# Antibody substitutions against a DUF2493 domain-containing protein

The target is a DUF2493 domain-containing protein from Eubacteriales: MRVAIIGSRSITMDAYEDMVRFIPRGASEIVSGGAEGADQLAAEYARRASLPLKVFRPDYTRGGKSAPLQRNIQIVRYSDYVLALWDGRSRGTAHVIHHCIQEYTPIHVLIIRDGKLAETLFGQEDGHLLCPSAE

The starting antibody Fv, numbered sequentially along each chain: VH: QVQLQQPGAELVKPGASVKLSCKASGYTSIIPVYNWVKQRPGQGLEWIGNVLTPLGLTNYNEKFKNKATLTVDTSSSTAYMQLSSLTSDDSAFYYCVRLGPDMGNYWGQGTLVTVSA VL: EIVMTQAAPSVPVTPGESVSISCRSSKSLLNDNGVKNVNWFLQRPGQSPQLLIYRVSKRFSGVPDRFSGSGSETAFTLRTSRVEAEDVGVYYCMQSAYGPNTFGSGTKLELK

A model of the two together, with the target as the first chain:
């Protein structure tokens, strides 16, 4: 399973343990945008779990001003599951979330406030809600 | 739970414009995606485009790029499609479709646009 | 633009039969992660379309398990077993792999 871990540049390592609870057990490759913030948590998880890390960077020579948006589409289509760590404001993360919604890509959205998980927005797989076990 | 309210019909003259509304009600998420679909009576479906909220980014089918303008008013949870320079070929049902992070797929009942002199 | 061809404009059925509806794309829809961008919709008489199958083979929430989807590259099939009266309507395939999104011409399932 290819798991994308993406999110806002404002996300810090304080969210790492919260993030790990939502990574599917069947993960075999981590996918990232290679930026600051949540993408650094993706790289750290891949390192600690000894998983391959696939990084998609914008290609401005082909995409011009739309390169970041095209990169986001590449991430979504390459991945089987998306975990988004979102501050509720960043537009780049919102674009990934919207593309997952449009294409029915399995996704969990973790709303991070003050470095901690504040709430979750979750998607469906096979017509069933993907709901993490809470306590 | 989510319902989309569209006007049932719009009667318009050739050469005019019309702005179709799609108001979402019920408990809704903060990041919906609106799609618009055309269907001539008794015929198939055509994808017009979508708008991503709250970004306001739009993607258009090239066939409709000079016909349709898609917008959203996030404060009222209402998506809009303006059709310009109307001809008889524009007479059709127009559906709005709302997608959200709950992976819901909600269709309005459609607005029948009739272009008649 | 990608043309989605549904060769059969209608299929007459008897309740309880199994039926398959075919859809073919003018170009391969395969990408680096298989084929994911084909959906199926049902439009019952007098109603808006509703999603049945997404990502080629996934049933949408609330869709009976008698519906299934399959396909690869250019050839896609919607299958329904033990047809019921509520299954009457027009079935559309749709691709979203290459912009713009395009629908097939529709296949009407009607009772004999």
């Amino acid at each position: 399973m290819r798991v994308a871990i993406i999110g806002s540049r404002s996300i810090t390592m304080d969210a790492y343990e919260d993030m790990v609870r939502f990574i599917p057990r069947g993960a075999s490759e981590i996918v990232s945008g290679g930026a600051e913030g949540a993408d650094q948590l993706a790289a750290e998880y891949a390192r600690r779990a000894s998983l391959p890390l696939k990084v998609f960077r914008p290609d401005y020579t082909r995409g011009g001003k739309s390169a970041p948006l095209q990169r986001n589409i590449q991430i979504v289509r390459y991945s089987d599951y998306v975990l988004a760590l979102w501050d509720g404001r960043s537009r780049g993360t919102a674009h990934v979330i919207h593309h997952c919604i449009q294409e029915y890509t399995p996704i969990h959205v973790l709303i991070i406030r003050d470095g901690k998980l504040a709430e979750t927005l979750f998607g469906q797989e096979d017509g069933h809600l993907l709901c993490p076990s809470a306590e | 739970q989510v319902q989309l309210q569209q006007p049932g019909a719009e009667l318009v003259k050739p050469g005019a414009s019309v702005k179709l509304s799609c108001k979402a009600s019920g408990y809704t998420s903060i990041i919906p995606v609106y799609n618009w679909v055309k269907q001539r009576p008794g015929q198939g479906l055509e994808w017009i485009g979508n708008v991503l909220t709250p970004l306001g980014l739009t993607n258009y089918n090239e066939k409709f790029k000079n016909k349709a303008t898609l917008t959203v008013d996030t404060s009222s949870s209402t998506a809009y499609m303006q059709l310009s320079s109307l001809t008889s070929d524009d007479s059709a049902f127009y559906y709005c479709v709302r997608l959200g992070p709950d992976m819901g797929n909600y269709w309005g009942q459609g607005t029948l646009v009739t272009v008649s002199a | 633009e990608i043309v989605m061809t549904q060769a059969a404009p209608s299929v007459p059925v008897t309740p309880g039969e199994s039926v398959s509806i075919s859809c073919r794309s003018s170009k391969s829809l395969l990408n680096d992660n298989g084929v994911k961008n084909v959906n199926w919709f049902l439009q019952r008489p007098g109603q808006s379309p509703q999603l049945l199958i997404y990502r080629v083979s996934k049933r949408f929430s609330g869709v009976p398990d008698r519906f299934s989807g399959s396909g690869s590259e250019t050839a896609f099939t919607l299958r329904t077993s033990r047809v019921e009266a509520e299954d009457v309507g027009v079935y559309y395939c749709m691709q979203s792999a290459y912009g713009p999104n395009t629908f097939g011409s529709g296949t009407k399932l009607e009772l004999k």

All structures and binding outcomes here are predictions from modeling, not measurements.

## The VL flank and the VH loops

What happens with Y to N at position 54 in the VL framework?

Computed binding goes down sharply from the starting design. The tyrosine lies against target Y104 and D126 and hydrogen-bonds to the backbone of D126 and G127. Asparagine keeps no lasting contact and the pose shifts, suggesting that it is too short to replace the ring.

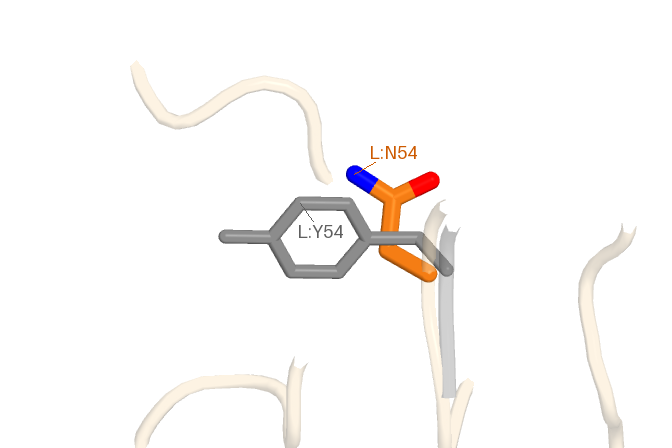
VL Y to N at position 54, with the old binder laid onto the new pose and no target residue near enough to draw; close-ups show old side chains gray, new ones orange and target residues blue. The close-ups each come from a single predicted structure, whose polar contacts are dashed; the description keeps to bonds found in a majority of the models.

How does a mutant fare with I to L at VH position 31 and G to R at VH position 100?

It is predicted to weaken binding greatly. In CDR-H1, VH I31 rests on target W86, I97 and I101, while VH G100 in CDR-H3 only grazes target I101. The mutant cannot be placed reliably, so neither the altered branching nor the bulky new charge can be singled out.

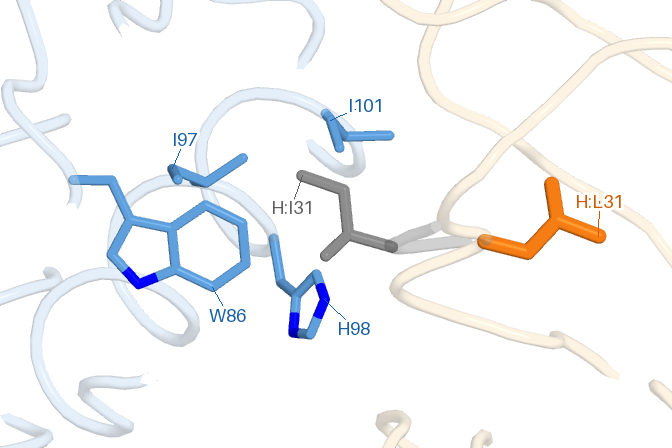
VH I to L at position 31, laid onto the earlier pose beside target W86, I97, H98 and I101.

What about Y to W at VL position 54?

This substitution is predicted to destabilize the complex severely, leaving no dependable pose. Tryptophan is aromatic but wider, and lacks the hydroxyl. Taken with the asparagine result, this suggests that the site beside target Y104 suits tyrosine's particular size and shape.

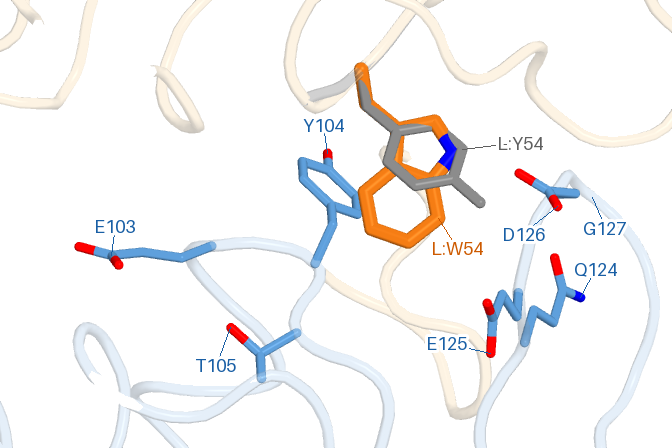
VL Y to W at position 54, laid onto the earlier pose near target Y104, D126 and G127.

What follows from N to Y at VH position 50 with R to L at VL position 55?

Computed binding drops steeply. VH N50 in CDR-H2 hydrogen-bonds to target Q102, and VL R55 in CDR-L2 leans on target Y104. Losing either a compact amide or a long charged side chain could matter, but the mutant's pose is too uncertain to say which does.

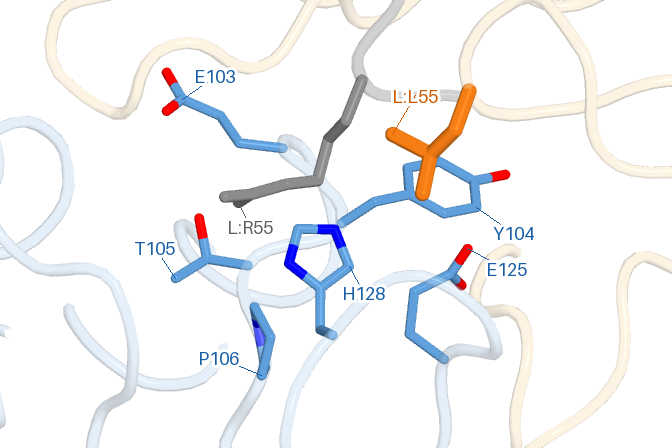
VL R to L at position 55, near target E103, Y104 and T105.

How does the complex respond to G to M at VH position 100 and N to Q at VL position 39?

The pair is predicted to weaken binding. Methionine, like glycine, only brushes target I101. The longer glutamine in CDR-L1 reaches target Y104, but the pose shifts, parting VL Y54 from that ring and VH I31 from target I101. The new contact may come at the expense of more useful ones.

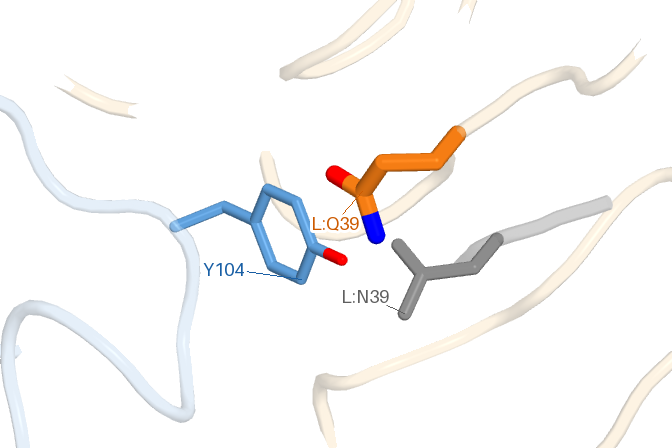
VL N to Q at position 39, beside target Y104.

What do L to P at position 99 and D to N at position 102 do in CDR-H3 of VH?

Computed binding goes far down. The leucine's contact with target Q102 and the aspartate's backbone hydrogen bond to target Q124 both disappear, and the antibody adopts a different pose. Proline may distort the loop, though the lost charge could also contribute.

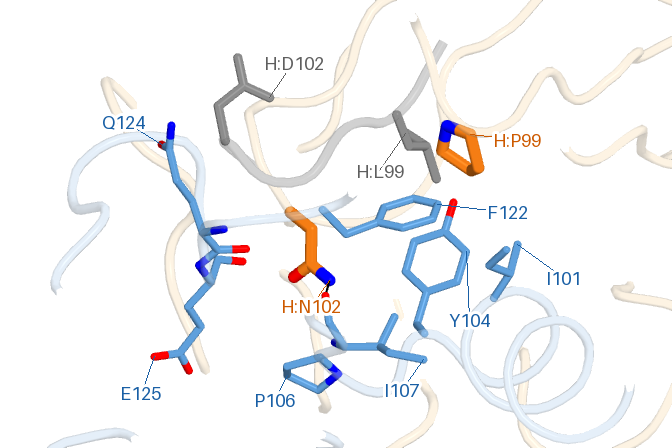
VH L to P at position 99 and D to N at position 102, with the old binder laid onto the new pose, near target I101, Q124 and E125.

What is the effect of V to D at VH position 33 with L to F at VH position 55?

The mutant is predicted to destabilize the complex greatly. Aspartate hydrogen-bonds to target Y104 but gives up valine's contact with H98. Phenylalanine meets target W86 in place of R91, H95 and H98. The pose shifts, breaking the bonds from VH N35 and N50 to target Q102. A charge beside hydrophobic target I101 is one plausible cause.

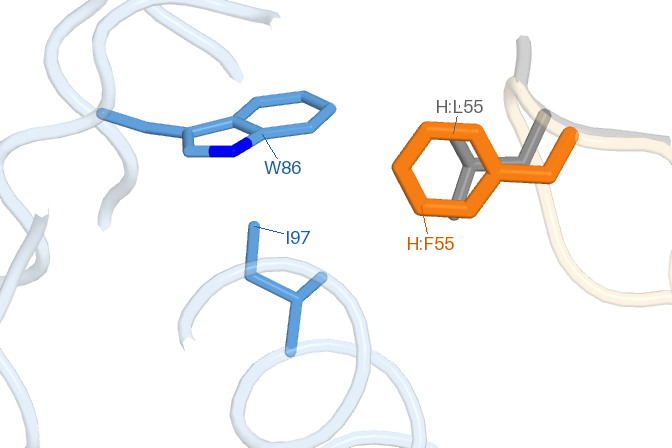
VH L to F at position 55, with the old binder laid onto the new pose, near target W86 and I97.

How does VL take R to Y at position 55 together with A to Y at position 97?

Binding is predicted to weaken drastically, and no trustworthy pose emerges. Originally, VL R55 contacts target Y104, and VL A97 in CDR-L3 bonds through its backbone to target R77. Either ring might crowd the interface. Both mutants that replace VL R55 fare badly, though each carries another substitution.

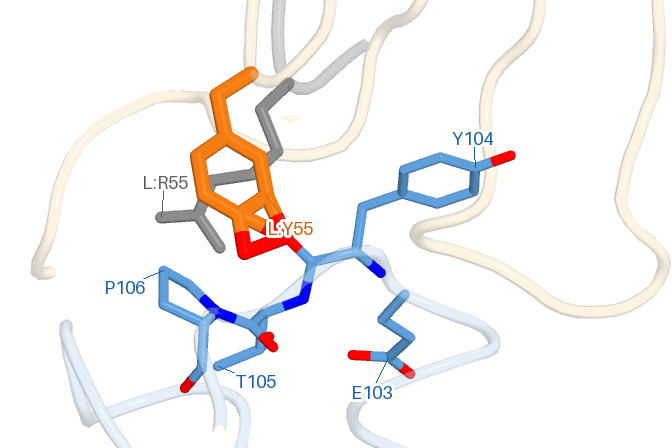
VL R to Y at position 55, near target Y104, T105 and P106.

## CDR-H3 and the first loop of each chain

What does P to I at VH position 101 do?

Computed binding goes up, and this mutant becomes the current lead. Proline contacts only target I101, whereas isoleucine also reaches I107, V109 and L121 on the target's strands. The branched side chain probably buries more of this hydrophobic patch, outweighing the lost bond between VL Y54 and the backbone of target D126.

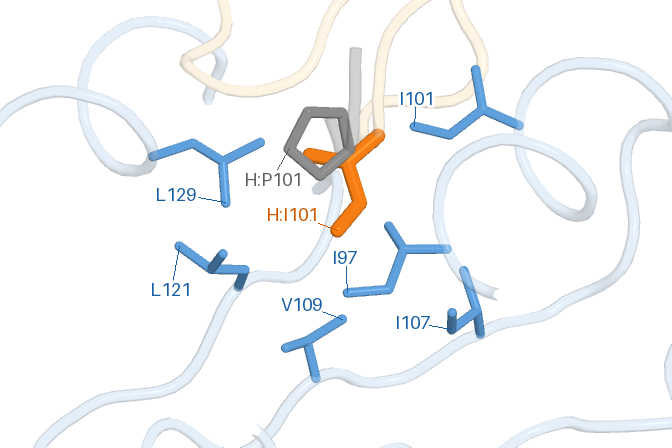
VH P to I at position 101, among target I97, I101, I107, V109 and L121.

On that design, what comes of P to A at VH position 32 and D to P at VL position 32?

Together they are predicted to stabilize the complex, and both join the current lead. Neither new residue makes much contact, and the VL substitution gives up a backbone bond to target R2 and close contact with Y78. Elsewhere, VH N50 gains a hydrogen bond to target H98 as VH T53 loses one, and VH I31 trades target I97 and I101 for L121. Altered loop shapes may explain the gain, but neither substitution is tested alone.

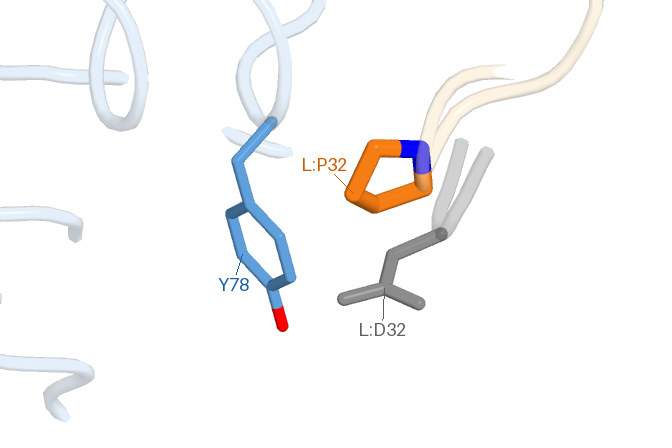
VL D to P at position 32, beside target Y78.

What happens with N to I at VL position 31 and A to M at VL position 97?

Computed binding stays about level, so the current lead is kept. Isoleucine lies against target R77 as asparagine does, and methionine preserves the backbone bond to it. A main-chain bond can survive a side-chain swap, which may explain the tolerance.

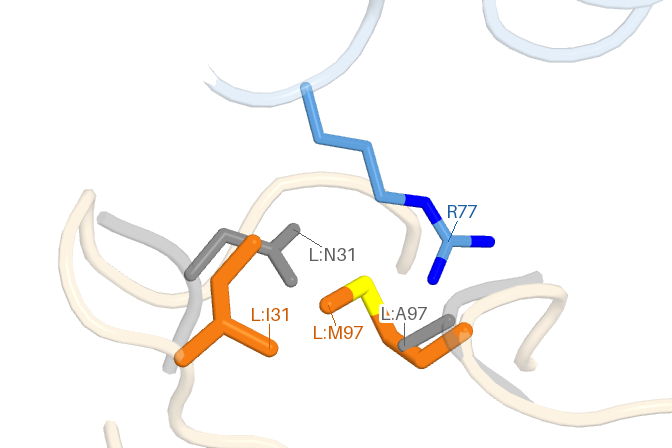
VL N to I at position 31 and A to M at position 97, around target R77.

## The target helix and the loops beside it

What results from L to Y at VH position 57 in CDR-H2?

The substitution is predicted to weaken binding. Leucine sits against target A94 and H95, while tyrosine leaves A94 and lies along H95 and H98. The small alanine probably offers a shallow spot that leucine fits better than a broad ring does.

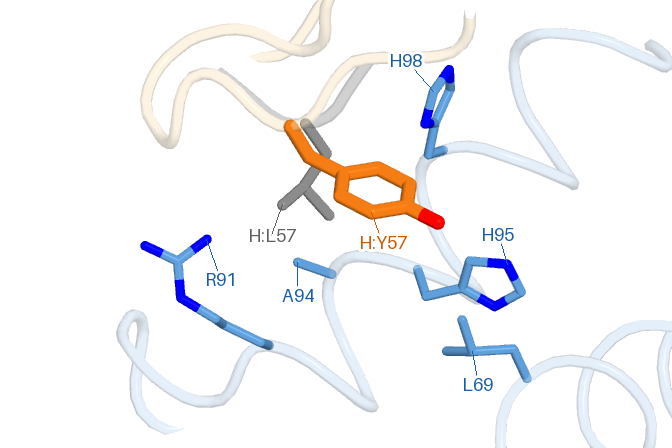
VH L to Y at position 57, near target A94, H95 and H98.

How does a mutant with M to F at VH position 103 and N to L at VL position 37 compare?

Predicted binding hardly moves, and neither substitution is kept. Phenylalanine adds target T105, P106 and L130 to methionine's contacts, but VH L99 loses target I101 and Y104. The new VL leucine trades a hydrogen bond to target E103 for nonpolar contact with R77 and E103. Gains and losses may cancel.

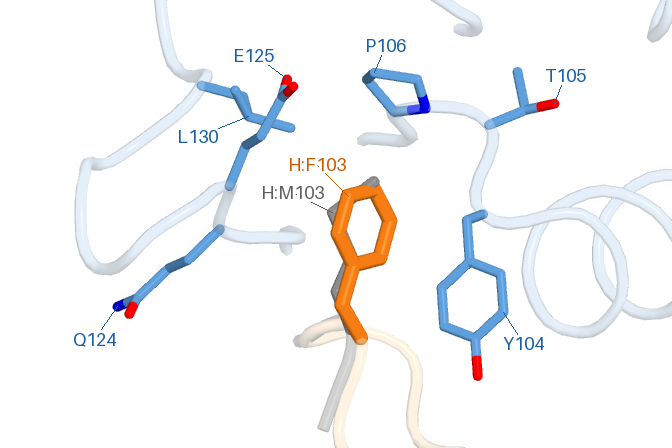
VH M to F at position 103, near target Y104, T105, P106 and L130.

What if M to F at VH position 103 is paired with S to T at VL position 96?

The complex is predicted to be about as stable as with the current lead, which stays. Threonine retains the backbone bond to target R77. Phenylalanine again reaches target T105, P106 and L130, but leaves Q124 and E125, while VH I101 loses target V109. In neither pairing does the ring bring a net benefit.

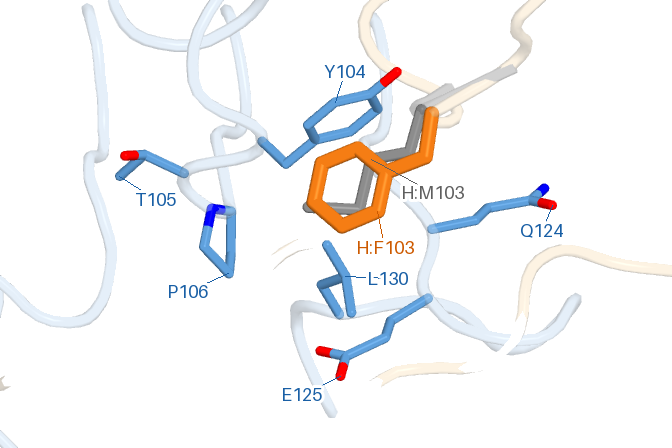
VH M to F at position 103, with target Y104, P106, Q124 and E125.

What do L to I at VH position 99 and A to M at VL position 97 change?

Computed binding is essentially unchanged, so neither is adopted. Isoleucine keeps target I101 and Y104 while losing Q102, and methionine again preserves the backbone bond to target R77. VH position 99 seems to accept either branched hydrophobic residue.

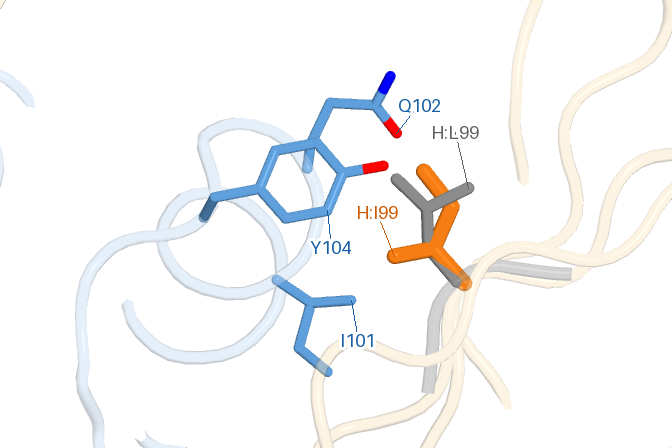
VH L to I at position 99, near target I101, Q102 and Y104.

How does CDR-L3 of VL respond to S to T at position 96 and N to Y at position 101?

The pair is predicted neither to strengthen nor to weaken binding appreciably, and the current lead stands. The backbone bond to target R77 persists. Tyrosine settles against target Q102, which asparagine only skims, but this extra contact apparently adds little.

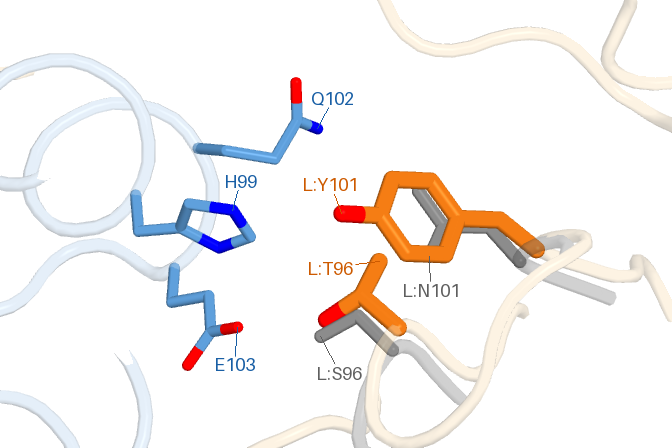
VL S to T at position 96 and N to Y at position 101, near target H99, Q102 and E103.

What is the outcome of S to T at VH position 29 with N to K at VH position 50?

Computed binding goes down sharply. Serine only grazes target L121, and threonine makes no consistent contact. Lysine still touches target Q102 but loses asparagine's hydrogen bonds to H98 and Q102, while VH L52 and L57 leave target A94. Position 50 is the likelier cause, since its earlier tyrosine mutant also fares badly, though neither isolates it.

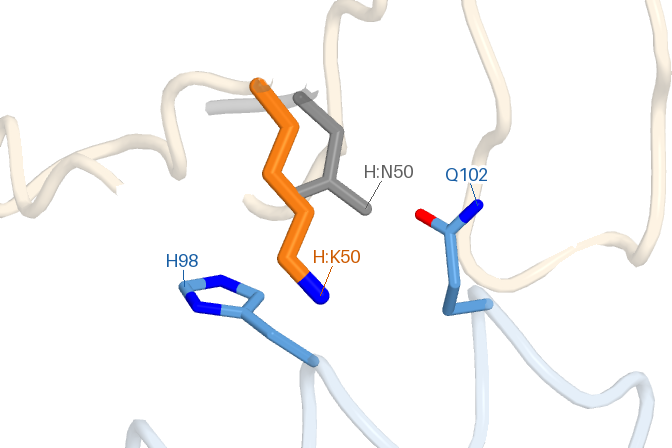
VH N to K at position 50, beside target H98 and Q102.

## The whole interface

The best design carries P to I at VH position 101, P to A at VH position 32 and D to P at VL position 32. It is predicted to bind far more strongly than the start, with a confidently modeled interface.

Its sequence is: VH: QVQLQQPGAELVKPGASVKLSCKASGYTSIIAVYNWVKQRPGQGLEWIGNVLTPLGLTNYNEKFKNKATLTVDTSSSTAYMQLSSLTSDDSAFYYCVRLGIDMGNYWGQGTLVTVSA VL: EIVMTQAAPSVPVTPGESVSISCRSSKSLLNPNGVKNVNWFLQRPGQSPQLLIYRVSKRFSGVPDRFSGSGSETAFTLRTSRVEAEDVGVYYCMQSAYGPNTFGSGTKLELK

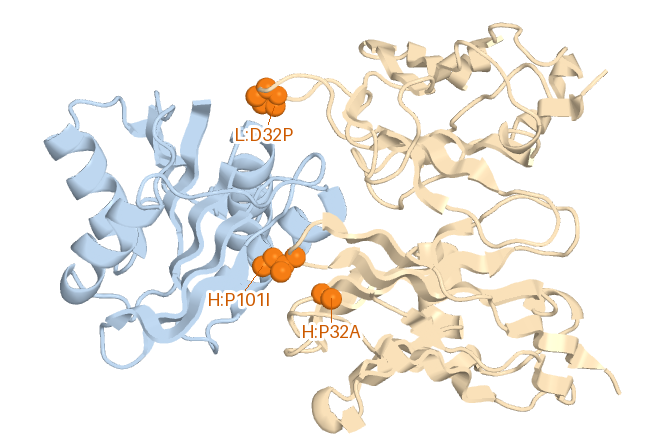
The final complex, with the target pale blue, the binder pale orange and side chains that differ from the start as orange spheres.

The predictions favor a branched hydrophobic residue at VH position 101, reaching target I101, I107, V109 and L121. Along the target helix, they favor aliphatic side chains at VH positions 33, 52, 57 and 99, and asparagines at VH positions 35 and 50 to hydrogen-bond with Q102. Target Y104 is best met by tyrosine at VL position 54, and probably arginine at VL position 55. VL positions 96 and 97 hold target R77 through their backbones and tolerate threonine and methionine, respectively.

The predictions argue against asparagine or tryptophan at VL position 54 and tyrosine at VH position 57. Less certainly, because the evidence comes from paired substitutions, they discourage long side chains at VH positions 50 and 100, a charge at VH position 33 and proline at VH position 99.